User: How does a small protein grip a surface where oily side chains lie among polar groups that water already satisfies? The target is a bacterial peptidyl-prolyl cis-trans isomerase, and the design is a 73-residue minibinder.

Target: MQIAQNTVVAFHYTLTNESGDVLDSSEGRDPLTYLHGAGNIIPGLEKELEGRESGEQLQVTVEPAEGYGETQPSLVQEVPRDAFQGVDQVEPGMQFQAQTQGGPLMVTVTQVEGDTVTVDGNHPLAGQTLNFDVQIAEVREASQEEMEHGHVHGEGEGEGDETH

Starting binder: QNNFKFMLPIPPLKNFRITPPHWLLYENIMKREFEKFWKEYEKKGGEKNFQKEYEKFQKKMNKKMERIFKKQQ

In silico complex, binder last:
């Protein structure tokens, strides 16, 4: 079965940067599984997997524009401490959902200095060219439920808090 | 200037990790769920029981994320 819209794909990968540093790998774990054609993985990878079959191995290079984007300095902001509600302390590495002009954004605290907190809304891999070594493990048709929800669905958890 | 109005904590992931290829799916689901929460909260007149409503939202969202991503690892 070829990878196409409404197929579920399981694959192994090793992700490296341009320097050859391993950033992540599925080695020693179950393969990563996703619903193809739903925007559930980065577009540069999804487009290169189209038409591939179980057992294929390929190398994919993803530029930032088709990966996690270019680094955007405007997503780094200084925020007053009193904007952080429901927490006793704010520390570097903590993640928050920020309300921005463009809607909700996940941000990570990078610095706390007095009453000023610096947050960063960029993905950690923004601005990086990504090299994937991919081995396709399985391709199957998506279930009706998976197609309706737009993602892979686990057995026994078909009826969740899924809403529109 | 500060364009960020509210910072709502995201609980640490306990029983799963988000792999780099899955980060886009995770972020999209989070964004959609948060938008729904905020619309519903403001429709009810805002500030009433915010902490309690947000805690319910966090629990539902974590359960949803665990279900979706536990099977993809």
């Amino acid at each position: 079965m070829q990878i196409a819209q409404n197929t579920v794909v399981a694959f192994h990968y090793t992700l490296t940067n341009e320097s050859g540093d391993v950033l992540d790998s599925s080695e020693g774990r179950d393969p990563l599984t996703y619903l193809h054609g739903a925007g559930n993985i980065i577009p540069g990878l999804e487009k290169e997997l189209e038409g591939r079959e179980s057992g294929e191995q390929l190398q994919v290079t993803v530029e930032p524009a088709e990966g996690y984007g270019e680094t955007q300095p405007s997503l780094v902001q200084e925020v007053p401490r009193d904007a952080f509600q429901g927490v006793d302390q704010v520390e570097p590495g903590m993640q928050f959902q920020a309300q921005t002009q463009g809607g909700p954004l996940m941000v990570t605290v990078t610095q706390v200095e007095g009453d000023t907190v610096t947050v960063d809304g960029n993905h950690p891999l923004a601005g990086q060219t990504l090299n994937f070594d991919v081995q396709i493990a399985e391709v199957r048709e998506a279930s009706q439920e998976e197609m309706e929800h737009g993602h892979v669905h686990g057995e026994g958890e078909g009826e969740g808090d899924e809403t529109h | 200037q500060n364009n960020f109005k509210f910072m709502l904590p995201i609980p640490p992931l306990k029983n799963f990790r988000i792999t780099p290829p899955h980060w886009l799916l995770y972020e999209n689901i989070m964004k959609r769920e948060f938008e729904k929460f905020w619309k519903e909260y403001e429709k009810k007149g805002g500030e009433k029981n915010f902490q309690k409503e947000y805690e319910k939202f966090q629990k539902k969202m974590n359960k949803k994320m665990e279900r979706i991503f536990k099977k993809q690892q």

Model: In general, it must cover the oily groups while replacing the hydrogen bonds that buried polar groups lose. The structures and binding outcomes here are all computer predictions, not measurements. Each round is compared with the parent, the best design so far. The start has no reliably predicted placement on the target, so its contacts are unknown.

User: What does the binder swap Asn2Tyr do in the opening loop?

Model: Predicted affinity stays about level, and the parent stands. The binder still has no dependable placement, so an aromatic ring here seems insufficient to anchor it.

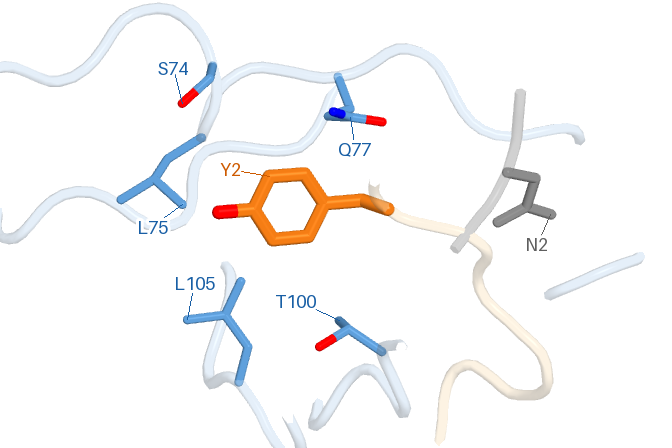
Asn2Tyr, with the old binder overlaid on the new pose, shows the old side chain in gray, the new in orange and target residues including Leu75, Gln77 and Leu105 in blue. Only one of the repeated predictions is pictured each time, with dashes for its possible hydrogen bonds; the description keeps to bonds found in a majority of the models.

User: And Trp23Gln, in the binder's first helix?

Model: There is little predicted change, and Trp23 stays. With neither version placed reliably, this says little about the ring's role.

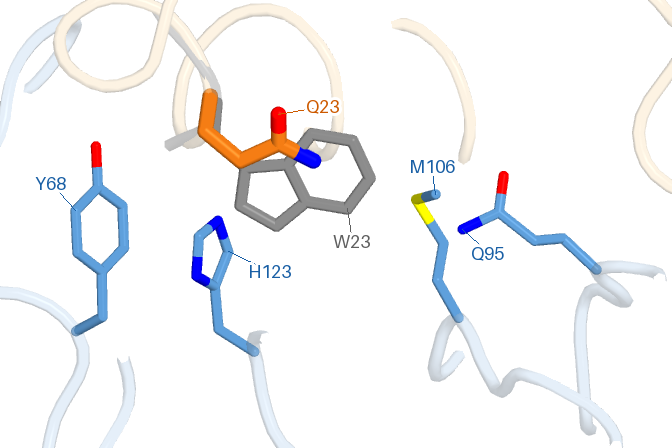
Trp23Gln is shown with target Tyr68, Gln95, Met106 and His123.

User: What about Thr19Pro, in a loop, together with Phe34Tyr, in the first helix?

Model: The modelled interface improves greatly, and this becomes the parent. The binder now has a defined position, with Pro19 against target Leu32 and its Tyr34 against target Gln97 and Pro104. Proline may stiffen the loop, while tyrosine may suit a partly polar patch, but this round cannot divide the credit.

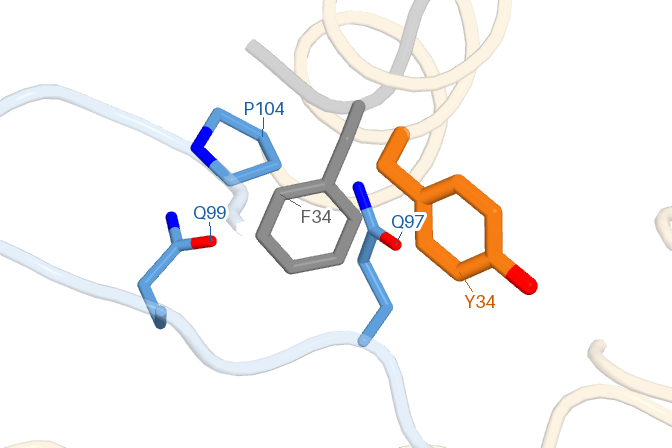
Phe34Tyr is shown with target Gln97, Gln99 and Pro104.

User: At the binder's tip, the backbone of Gln1 hydrogen-bonds to target Gln101. How does Gln1Asn fare?

Model: It is predicted to bind about equally well, so the parent stays. Asn1 makes no lasting contact, suggesting that the exposed hydrogen bond is worth little.

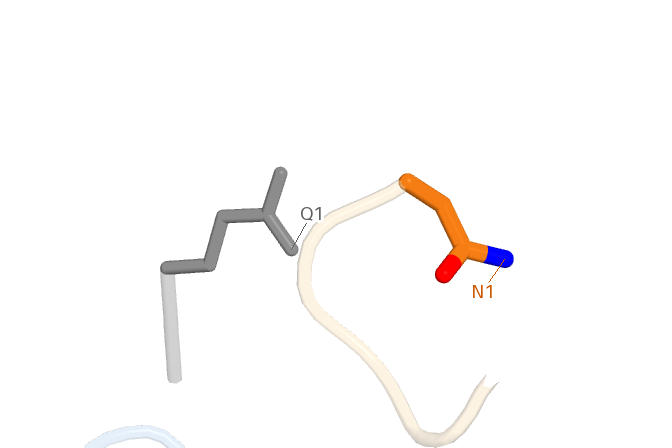
Gln1Asn is shown with the old binder overlaid on the new pose and no target residue near enough to draw.

User: Lys64, in the second helix, rests against target Asp161. What follows from Lys64Glu?

Model: Predicted affinity falls, and Lys64 is kept. Glu64 only grazes target His151. Contacts shift elsewhere too: binder Trp23 gains a hydrogen bond to target His123, while binder Gln72 loses one to target Thr33. A negative charge is probably unwelcome beside the target's acidic tail.

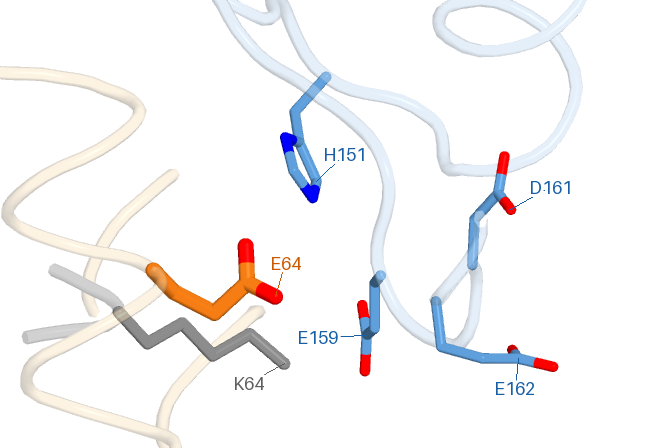
Lys64Glu is shown with target His151, Glu159, Asp161 and Glu162.

User: Loop residue Arg17 forms a salt bridge with target Asp24 and lies against the like-charged target Arg29. What does Arg17Asn do?

Model: It gives a poorer predicted binder and is dropped. Asn17 has no stable partner, and binder His22 loses contact with target Tyr34. Arginine's salt bridge and packing apparently outweigh the nearby repulsion.

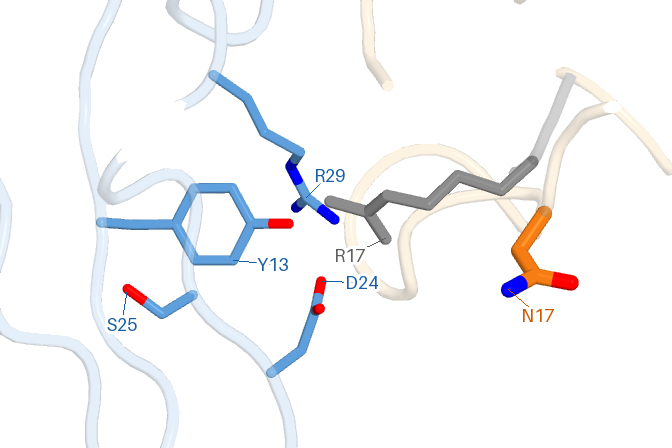
Arg17Asn is shown with target Tyr13, Asp24, Ser25 and Arg29.

User: Binder Tyr34 sits against target Gln97 and Pro104. What happens with Tyr34Phe?

Model: The modelled interface deteriorates, so tyrosine stays. Phenylalanine keeps the Gln97 contact but loses Pro104, although binder Phe4 picks up target Val79. The hydroxyl may help seat the ring. This variant differs from the start only by Pro19 yet has a defined placement, suggesting that the proline contributes too.

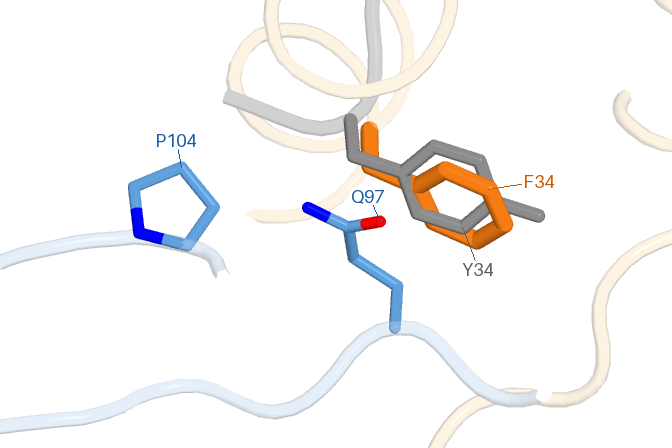
Tyr34Phe is shown with target Gln97 and Pro104.

User: And Tyr34Arg, at the same patch?

Model: It is predicted to bind far worse and is discarded. The binder can no longer be placed with confidence. A flexible, charged chain seems a poor substitute for an aromatic face here.

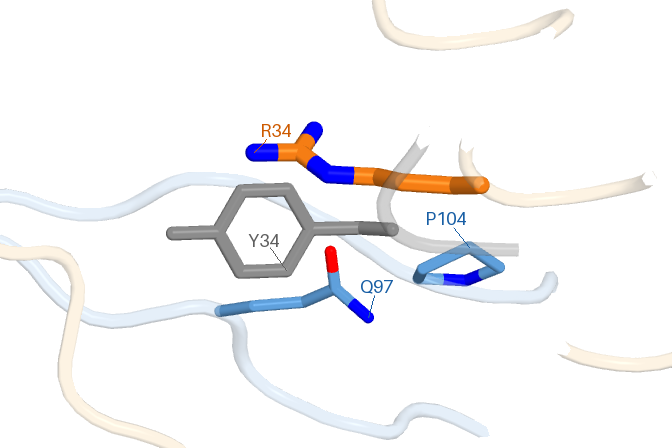
Tyr34Arg is shown with target Gln97 and Pro104.

User: In the binder's strand, Phe6 touches target Gln99. Met7 nestles among target Val79, Ala83, Phe84, Phe96 and Ala98, with backbone hydrogen bonds to Ala83 and Gln85. What about Phe6Val with Met7Ile?

Model: The pair is expected to reduce affinity, so the parent stands. Val6 pairs with the backbone of Gln99, and Ile7 occupies the same pocket but loses the Ala83 hydrogen bond. Bonds from binder Ile10 to target Gln95 and binder Gln72 to target Thr33 also disappear. Branching near the backbone may shift the strand, though neither swap can be blamed alone.

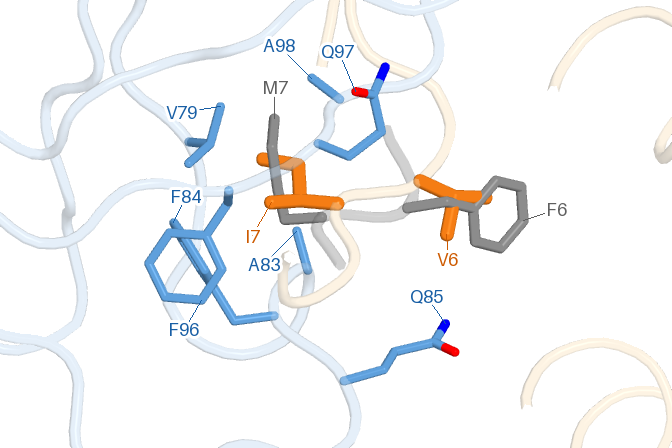
Met7Ile and Phe6Val are shown with target residues including Val79, Ala83, Phe84 and Phe96.

User: Just past the strand, Ile10 contacts target Gln95, Phe96, Gln97 and Met106. What does Ile10Ser change?

Model: Predicted affinity falls, and isoleucine remains. Serine keeps the backbone bond to Gln95 and most neighbours, but loses Gln97. A small polar group probably covers Phe96 and Met106 less effectively.

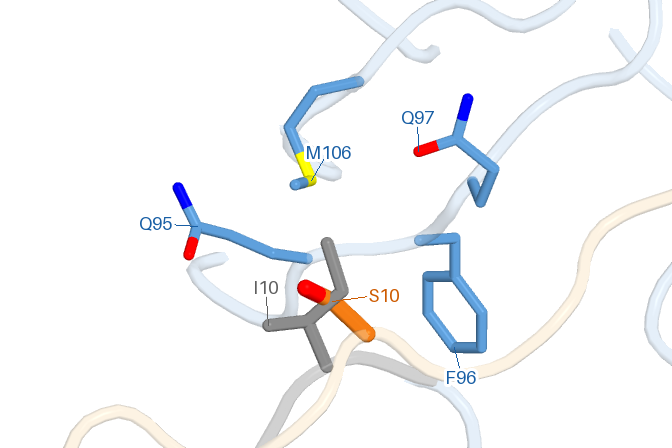
Ile10Ser is shown with target Gln95, Phe96, Gln97 and Met106.

User: Leu24, near the start of the first helix, touches target Ile42. How does Leu24Pro fare?

Model: Predicted affinity rises sharply, making this the parent. Pro24 lies against target Asn40, Ile41 and Ile42. Proline disrupts the middle of a helix but often suits its first turn, so it may steady the backbone while fitting closely against this target loop.

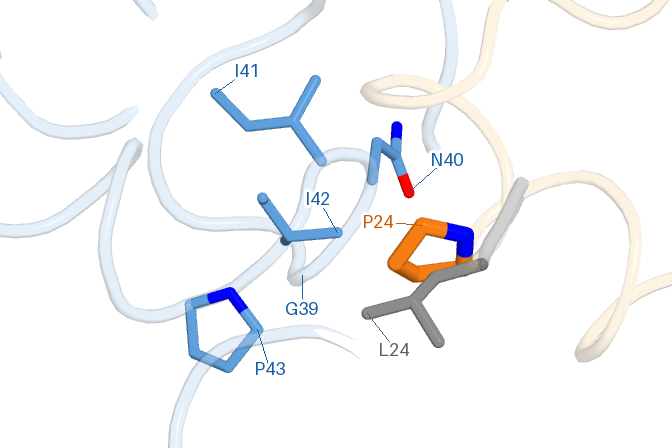
Leu24Pro is shown with the target loop from Gly39 to Pro43.

User: Asn3, in the opening loop, only brushes target Gln99 and Thr100. What about Asn3Arg?

Model: The modelled interface is about as good as before, and the swap is not kept. Arg3 skims target Gln77 and Gln99, and the backbone of binder Phe4 gains a hydrogen bond to Gln77. Position 3 is probably too peripheral to matter much.

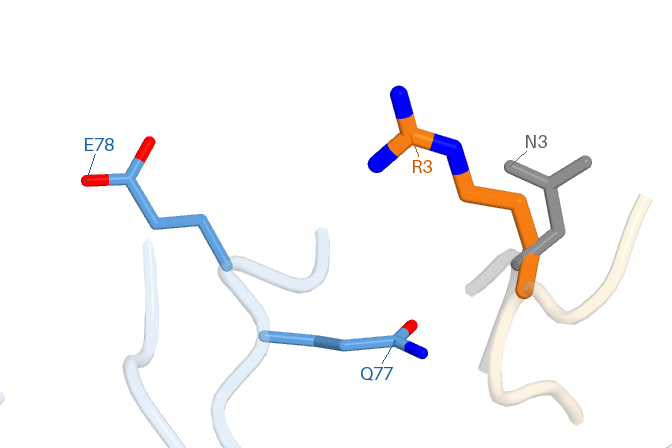
Asn3Arg is shown with target Gln77 and Glu78.

User: Strand residue Pro9 rests on target Val87 and Phe96. What does Pro9Val do?

Model: Predicted binding holds steady, so Pro9 stays. Valine keeps those partners and adds target Gly86. Either compact nonpolar side chain seems adequate.

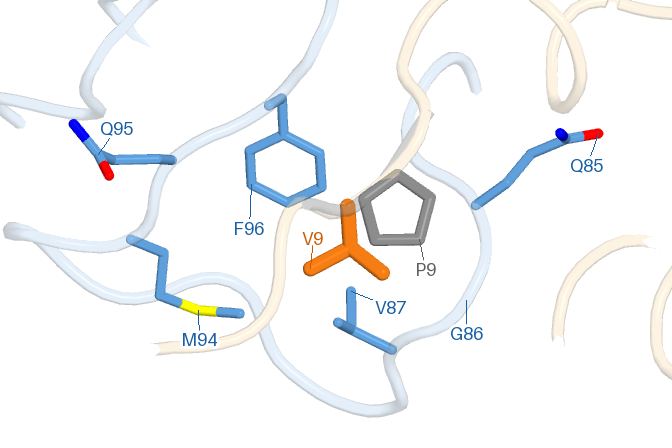
Pro9Val is shown with target residues including Gly86, Val87 and Phe96.

User: Met7 occupies the pocket around target Phe84 and Phe96. What happens with Met7Asp?

Model: This is a far poorer predicted binder, and methionine is retained. Asp7 leaves the pocket and hydrogen-bonds to target Gln97 and Gln99, while binder Phe6 moves onto target Val79, Phe84 and Ala98. The strand likely rearranges because burying a charge among oily groups is costly.

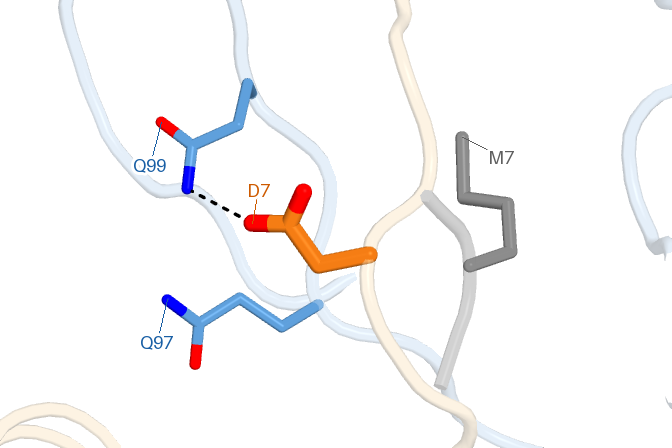
Met7Asp is shown with target Gln97 and Gln99, with the old binder overlaid on the new pose.

User: His22, just before the first helix, touches target Leu32, Tyr34 and Asn40. What about His22Leu?

Model: The swap is expected to enhance affinity and is carried forward. Leu22 keeps Leu32 and Asn40 but loses target Tyr34. Elsewhere, binder Gln72 and Gln73 gain hydrogen bonds to target Thr33 and Arg29, respectively. Leucine may match the nonpolar Leu32 better, though those distant changes could also contribute.

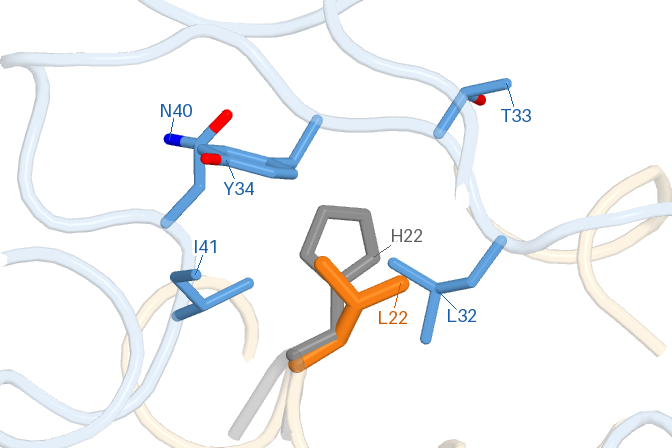
His22Leu is shown with target residues including Leu32, Tyr34 and Asn40.

User: Trp23 now lies against target Tyr68, Met106 and His123. How does Trp23Tyr compare?

Model: Predicted affinity is essentially unchanged, and the parent stays. Tyrosine meets the same residues, suggesting that either aromatic ring can cover this patch.

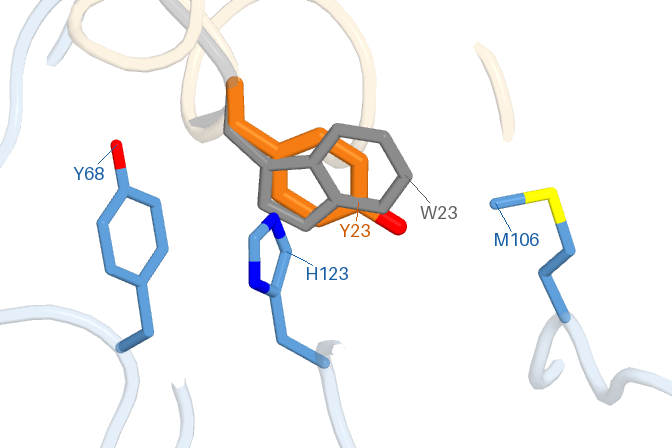
Trp23Tyr is shown with target Tyr68, Met106 and His123.

User: In this parent, Pro24 touches target Ile41 and Ile42, and Gln72, in the binder's tail, hydrogen-bonds to target Thr33. What does Pro24Lys with Gln72Val do?

Model: The variant is predicted to bind worse and is set aside. Lys24 contacts target Asn40, Ile41 and Ile42. Val72 pairs with the Thr33 backbone and touches target Val152, while binder Gln73 loses its bond to target Arg29. The cost could come from losing proline's rigidity, glutamine's polar side chain or both.

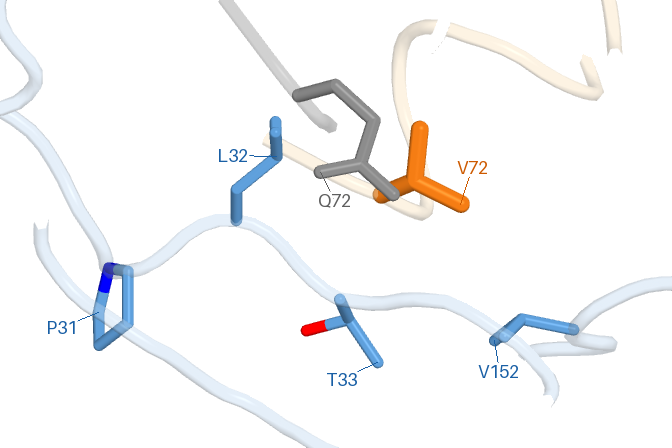
Gln72Val is shown with target Pro31, Leu32, Thr33 and Val152.

User: Which design comes out best overall?

Model: The one carrying Thr19Pro, His22Leu, Leu24Pro and Phe34Tyr. It is a far better predicted binder than the start, with a confidently modelled interface.

Final binder: QNNFKFMLPIPPLKNFRIPPPLWPLYENIMKREYEKFWKEYEKKGGEKNFQKEYEKFQKKMNKKMERIFKKQQ

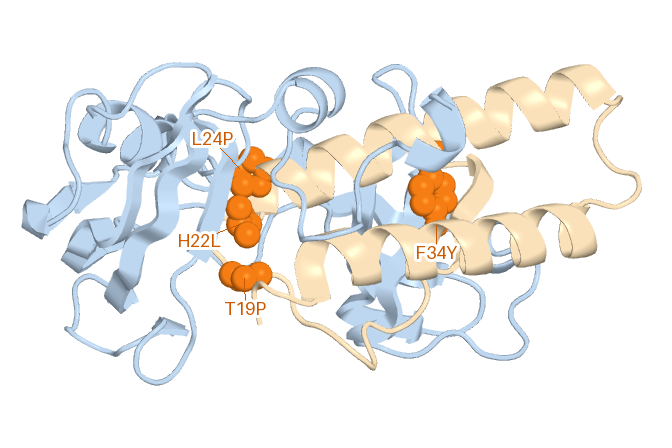
The final complex shows the target in pale blue and the binder in pale orange, with side chains that differ from the start as orange spheres.

User: So what does this target want from a binder?

Model: The predictions favor a strand that pairs with the target's backbone while presenting nonpolar side chains. Binder Met7 fills the pocket by target Phe84 and Phe96, Ile10 covers target Met106, and position 9 accepts proline or valine. Binder Phe4 also sits among hydrophobic residues, though no swap tests it.

Around the start of the first helix, they favor rigid or nonpolar residues: Pro19 and Leu22 on target Leu32, Pro24 on target Ile41 and Ile42, and tryptophan or tyrosine at position 23. Binder position 34 does best with tyrosine. Positive charges at binder positions 17 and 64 suit target Asp24 and Asp161, while the swaps at positions 1 to 3 make little difference.

For predicted affinity, the main things to avoid are aspartate at position 7 and arginine at 34, followed by a small polar residue at 10 and the loss or reversal of the positive charges facing acidic target residues.